# Mutating a minibinder against a Neisseria cold-shock protein

The target is a cold-shock protein from Neisseria.

Target sequence: MRYYGTITRWNSKRGFGAATIEDTGQEIFLALAAFTTLTRLPAEGQHISFNITEGRRGRKEAENVCFTLDCADCFDVLVPPPKNPSPANRPSSA

Starting binder sequence: PPSEEERDFAERYRRFFRENPELAREIIRKAYGENVDLEKLDIEAVAREFAKDAVRFSKEVNGEEEN

Predicted structure:
Amino acid sequence: MRYYGTITRWNSKRGFGAATIEDTGQEIFLALAAFTTLTRLPAEGQHISFNITEGRRGRKEAENVCFTLDCADCFDVLVPPPKNPSPANRPSSA
Amino acid sequence: PPSEEERDFAERYRRFFRENPELAREIIRKAYGENVDLEKLDIEAVAREFAKDAVRFSKEVNGEEEN
């Protein structure tokens, strides 16, 4: 399930923070490793989309994070992510 | 003693540092100062230190550490 939010807390010295979900105002933990592609470090005020997953102890955190800037890069993410991404030659190659 | 979560986060930080050396340098300089020597730096120790803070903050965000 995909969520939208804004980075509201970001620790630049450690590379983690929290996003606030638009609809609920709930915070979700956000780590650098959750971003799918980074060309710049995240910062407070940036708009993102993400999935929520449970970590080791069942603590929720953001996953597959991407920026939803007005450039609309994340709108192209409507193309389904690799649920079946390597259809290449595996399944029924002869 | 590092928890399984700390180890998991430490591995994620270590992988990030290897795959994104310029961004990693930027973060490490913010954390330890601009004079840090990356060749002498114990990357595993850095990753563990960052992981400890990440686990603590994750607990805070999830409402588990209320002091």

All structures and outcomes below come from a structural model and remain predictions, untested by experiment.

## 1. L23Q, A54L and F57Y

The variant carrying L23Q, A54L and F57Y was a poorer predicted binder, so the starting sequence remained the working design. In the binder's second helix, L23 had rested against the target's L38–L41 loop. The polar glutamine kept only L38, hydrogen-bonding to its backbone. In the third helix, L54 reached target F29, while Y57 lost target R9. Reduced coverage of the loop may have outweighed the new contacts.

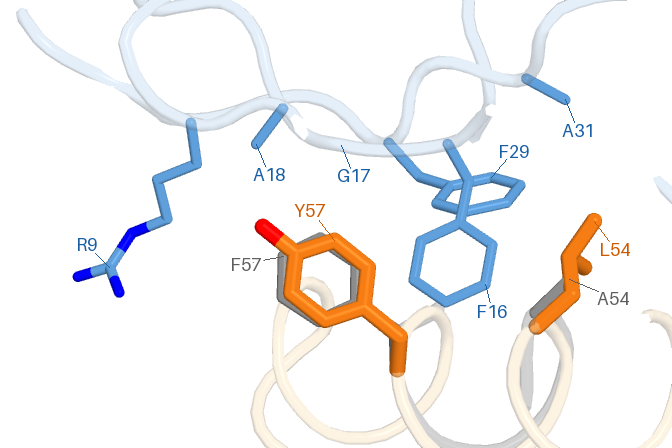
F57Y and A54L near target R9, F16, G17, A18 and F29, with old side chains in gray, new ones in orange and target residues in blue. Each close-up shows one of several predicted models, with close polar atoms joined by dashes; the text counts only contacts that most of the models share.

## 2. L23S and N62Y

With L23S and N62Y, the binder underperformed in silico and the working design stood. Late in the third helix, Y62 kept the asparagine's contacts with target R59 and K60, and added I28 and a backbone hydrogen bond to F29. The small S23, however, only grazed target L38 and L41, plausibly the greater loss.

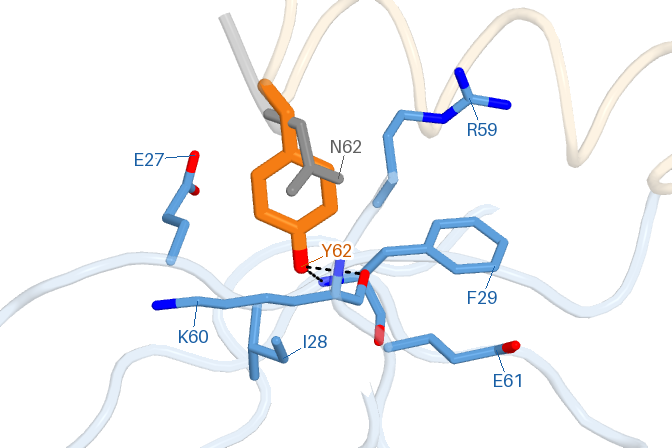
N62Y beside target I28, F29, R59 and K60.

## 3. I27L and S58F

I27L with S58F was predicted to bind better and became the working design. In the second helix, residue 27 traded target L32 and L41 for K13 and R14, while binder K30 shifted from K13 to L41. In the third helix, F58 kept the serine's contact with target F29 and added R59. An aromatic ring can cover both another ring and an arginine's flat face, though either mutation could account for the gain.

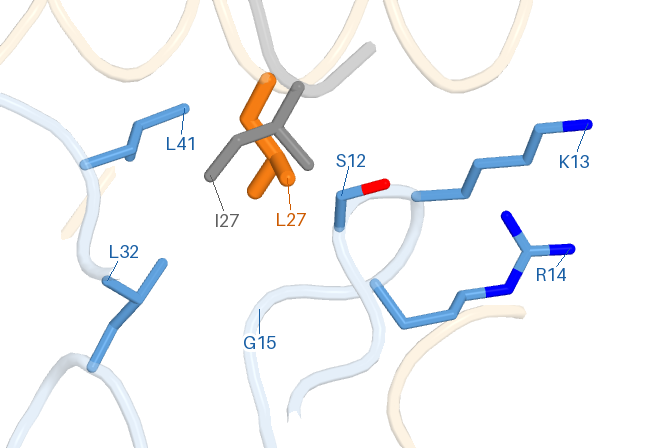
I27L among target K13, R14, L32 and L41.

## 4. E26F and E49R

Combining E26F and E49R gave a poorer predicted binder, which was dropped. F26 touched target L41 just as the glutamate had, gaining no new partner. In the third helix, E49 had formed a salt bridge with target R14, and arginine put a positive charge there instead. Turning attraction into repulsion probably contributed, as may binder L23's lost contacts with target T39 and R40.

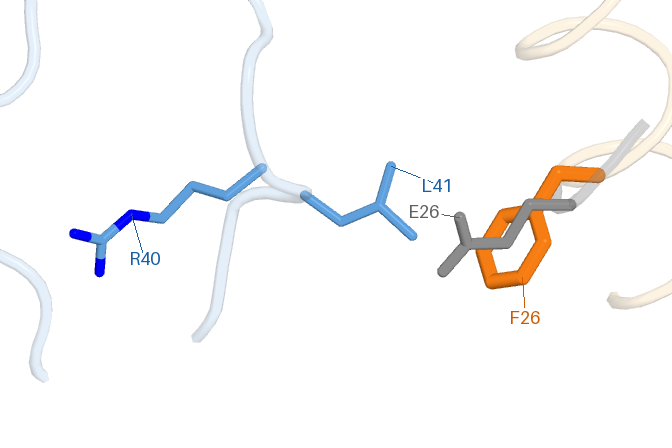
E26F next to target R40 and L41.

## 5. E5D and A24G

The E5D and A24G variant outperformed the working design in silico and replaced it. In the first helix, E5 had formed salt bridges with target R57 and R59, whereas the shorter aspartate paired with R56 and R59. Residue 24 made no lasting target contact before or after. Aspartate may fit this arginine cluster more comfortably, but that is a tentative reading.

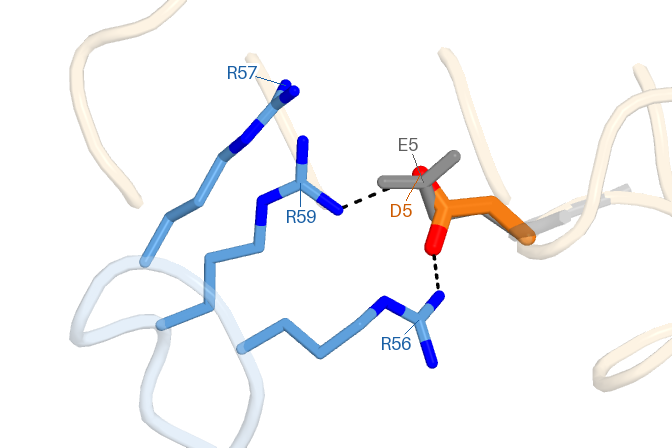
E5D facing target R56, R57 and R59.

## 6. E4Y and F50Q

E4Y together with F50Q was predicted to bind much worse, and neither was kept. Near the binder's N terminus, Y4 lay against target R56 but could not supply the glutamate's salt bridge. In the third helix, Q50 still touched target R14 and gained a hydrogen bond to the backbone of K13. That bond apparently did not make up for removing a negative charge and an aromatic ring.

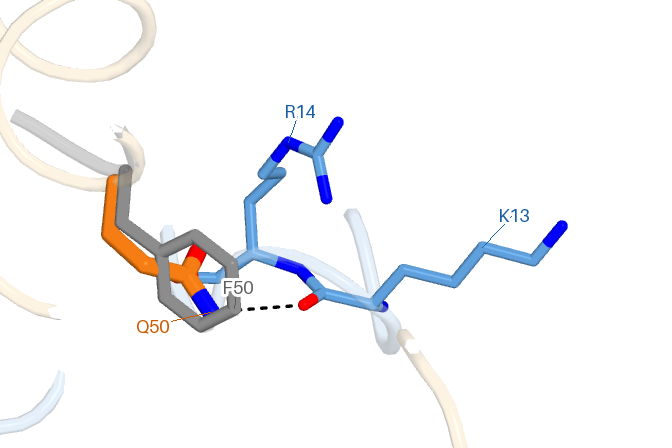
F50Q beside target K13 and R14.

## 7. L23K and K59P

Introducing L23K and K59P made a far poorer predicted binder, leaving the working design unchanged. K23 retained target R40 and L41 but lost L38 and T39. P59 removed a positive charge near target R59, yet proline lacks a backbone amide hydrogen and may have distorted the third helix. Consistent with this, binder F57 lost target A18, and binder N62 lost target R59.

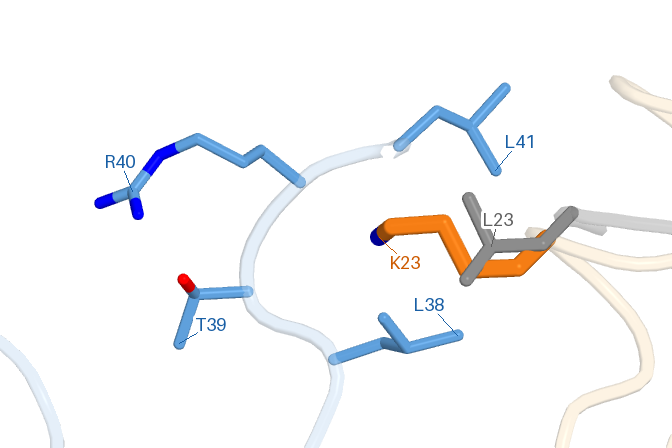
L23K against the target's L38–L41 loop.

## 8. D8I and K59R

The variant with D8I and K59R was a better predicted binder and was carried forward. In the first helix, I8 gave up the aspartate's salt bridge with target R56 and found no regular partner. Binder R59, like the lysine before it, sat near the positive charge of target R59. These contacts do not explain the improvement.

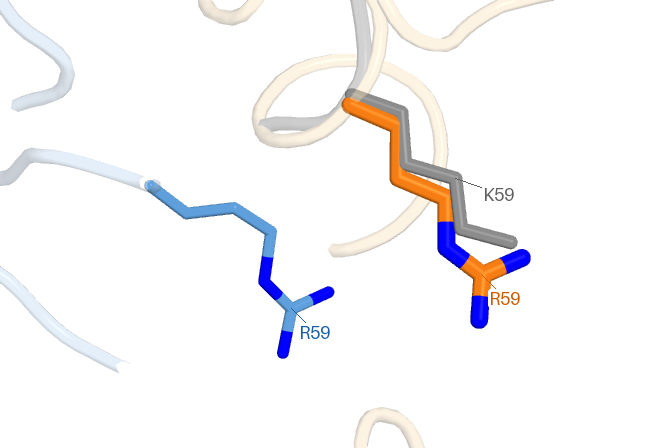
Binder K59R near target R59.

## 9. D5E, L23Y and F57A

D5E, L23Y and F57A together underperformed by a wide margin in silico and were discarded. E5 preserved the salt bridge with target R59, and Y23 stayed on the loop, hydrogen-bonding to the backbone of target T39 and R40. The clearest loss was at position 57. Phenylalanine had spanned target R9, F16, G17, A18 and F29, while alanine reached only F16, probably leaving this strand surface poorly covered.

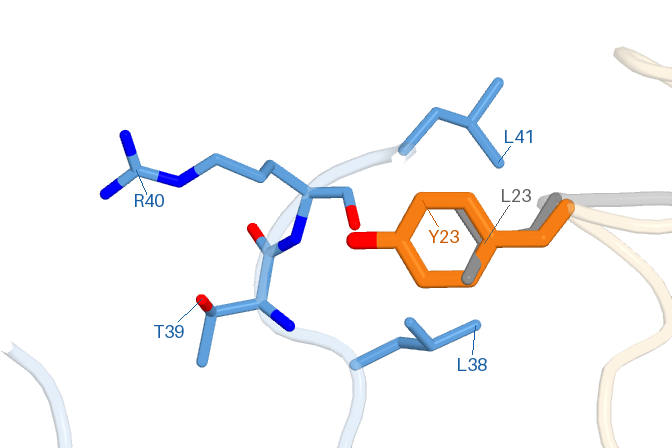
L23Y alongside target L38, T39, R40 and L41.

## 10. L27S, A31M and N62D

A binder bearing L27S, A31M and N62D was predicted to bind much worse and was set aside. S27 left target K13 and R14, only brushing L32 and L41. Despite its size, M31 made less contact with target K13 than alanine had. D62 lost the hydrogen bond to target K60's backbone, and binder Y13 disengaged from target R14. Any of these losses could have mattered.

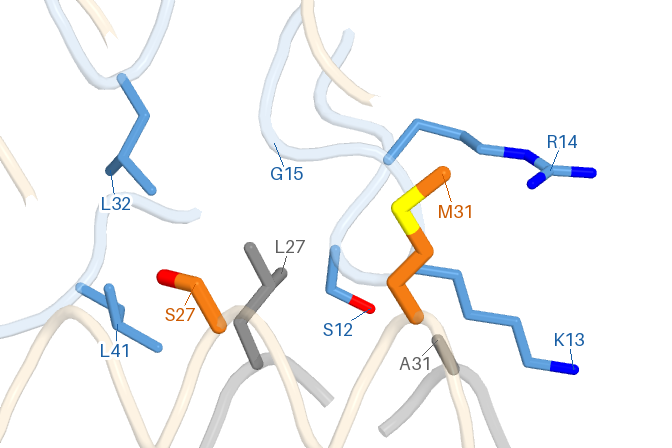
L27S and A31M near target K13, R14, L32 and L41.

## 11. R12Q and L23A

Pairing R12Q with L23A produced a much poorer predicted binder, so the working design stayed. In the first helix, the neutral Q12 still touched target A33 but lost the arginine's salt bridge with target E61. A23 was too short to cover the loop and merely skimmed target L41. Separate parts of the interface thus appeared to weaken together.

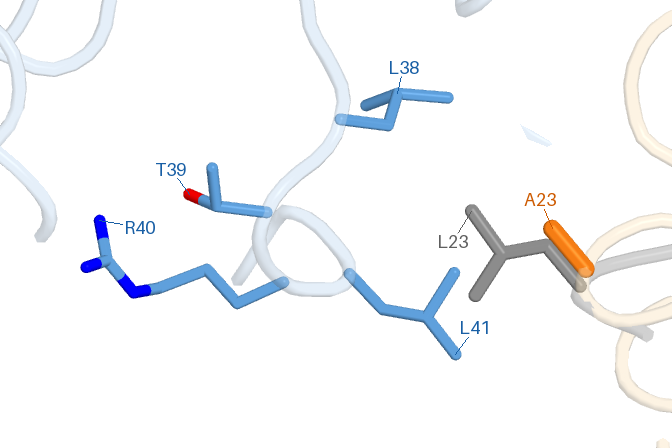
L23A opposite target L38, T39, R40 and L41.

## 12. R12Y, L23N and R59K

The R12Y, L23N and R59K variant heavily underperformed in silico and was not retained. Y12 also kept target A33 while losing the salt bridge with E61, so bulk seemed no substitute for charge. The polar N23 made only glancing contact with target L38 and L41. Restoring lysine at binder position 59 left it without a consistent target partner.

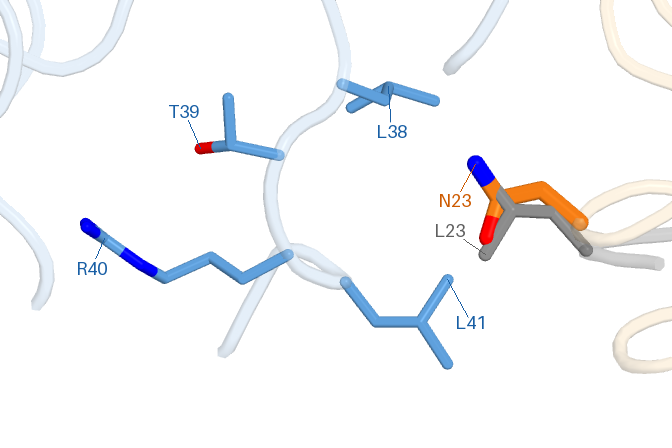
L23N by the target's L38–L41 loop.

## 13. F50E and E64Q

With F50E and E64Q, the design was predicted to bind far worse, and both mutations were dropped. E50 touched target R14 but formed no salt bridge, despite the opposite charges. Binder Y13 lost both its packing and its backbone hydrogen bond with R14, suggesting that F50 helped organize this site. In the binder's tail, Q64 gave up the glutamate's salt bridge with target R59.

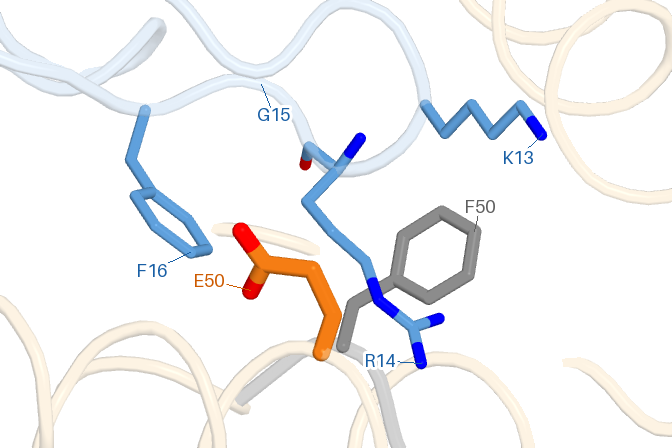
F50E near target K13, R14, G15 and F16.

## 14. F50E and F57S

F50E combined with F57S was a far poorer predicted binder than the working design, which remained in place. Binder Y13 again let go of target R14, and this time binder L27 did too. S57, like alanine earlier, reached only target F16. Small side chains seemed unable to cover the surface that the ring had occupied.

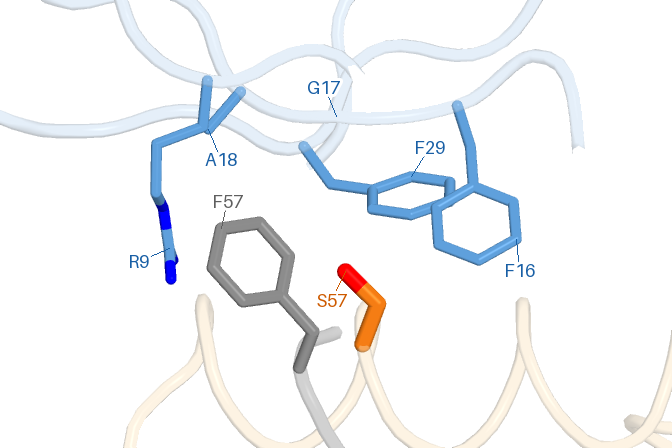
F57S over target R9, F16, G17, A18 and F29.

## 15. L23F and F50I

The variant containing L23F and F50I underperformed markedly in silico and was rejected. F23 kept all of the leucine's partners, and I50 still touched target R14. However, binder Y13 stopped packing against R14 and gained a hydrogen bond to target G15's backbone, while binder K30 lost target L41. Hydrophobicity alone seemed insufficient, with side-chain shape probably mattering at one or both positions.

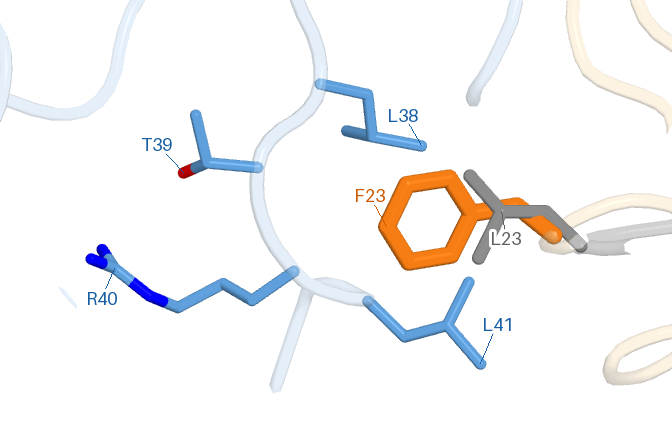
L23F against target L38, T39, R40 and L41.

## 16. E39S, E64N and E65P

E39S, E64N and E65P, all outside the binder's helices, gave a better predicted binder that became the working design. Residues 39 and 65 had no persistent target contact in either form. N64 lost the salt bridge with target R59 and only grazed R57, while binder E60 lost its salt bridge with target R9. The contacts leave the gain unexplained, but they suggest that E64's bridge was dispensable.

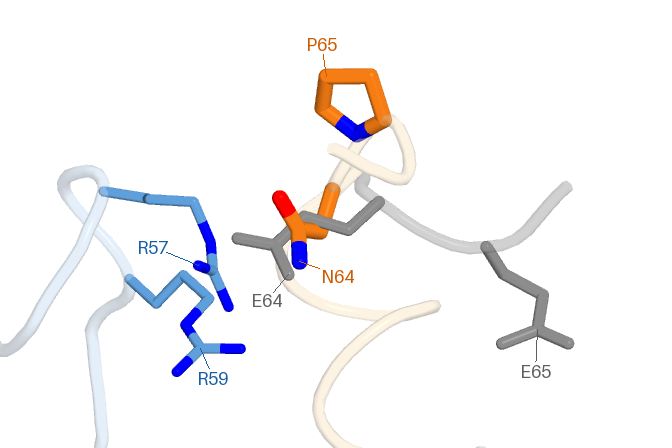
E64N and E65P near target R57 and R59.

## 17. F57L and F58Q

Making F57L and F58Q yielded a variant predicted to bind worse, so the working design was kept. L57 held target F16, G17 and F29 but not R9 or A18. Q58 retained target F29 and R59 and added a hydrogen bond to E61, while binder V61 lost target F29. Removing both rings probably thinned the packing over the target's strands.

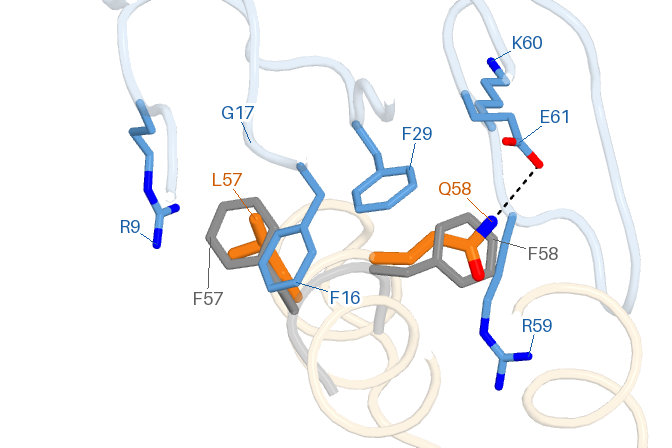
F57L and F58Q among target R9, F16, G17, F29, R59 and E61.

## The final design and what the predictions favor

The best design came from variant 16 and carried E5D, D8I, A24G, I27L, E39S, S58F, K59R, E64N and E65P. It was a far better predicted binder than the starting sequence, with a confidently modelled interface.

Final sequence: PPSEDERIFAERYRRFFRENPELGRELIRKAYGENVDLSKLDIEAVAREFAKDAVRFFREVNGNPEN

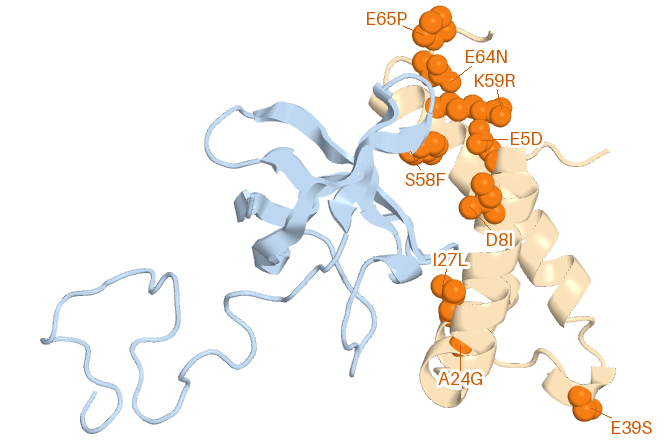
The final complex, with the target in pale blue, the binder in pale orange and side chains that differ from the start as orange spheres.

Because mutations always came in groups, preferences at single positions are inferences. The predictions favor phenylalanine at binder position 57, covering the target's strands around F16 and F29, with F58 and V61 alongside. They favor leucine at 23, against the target's L38–L41 loop, and phenylalanine at 50, against target R14. Every variant that replaced L23, F50 or F57 fared worse in silico.

Around target R14, the favored arrangement also includes binder Y13 and L27 for packing, and E49 and D53 for salt bridges. Elsewhere, the predictions favor acidic residues at binder positions 4 and 5, facing target R56 and R59, and arginine at 12, paired with target E61. The salt bridges from binder positions 8 and 64 appeared expendable.

They argue against small or polar side chains at 23, 27, 50 and 57, positive charge at 49, and proline within the third helix. New hydrogen bonds repeatedly failed to rescue variants that gave up well-fitted hydrophobic side chains.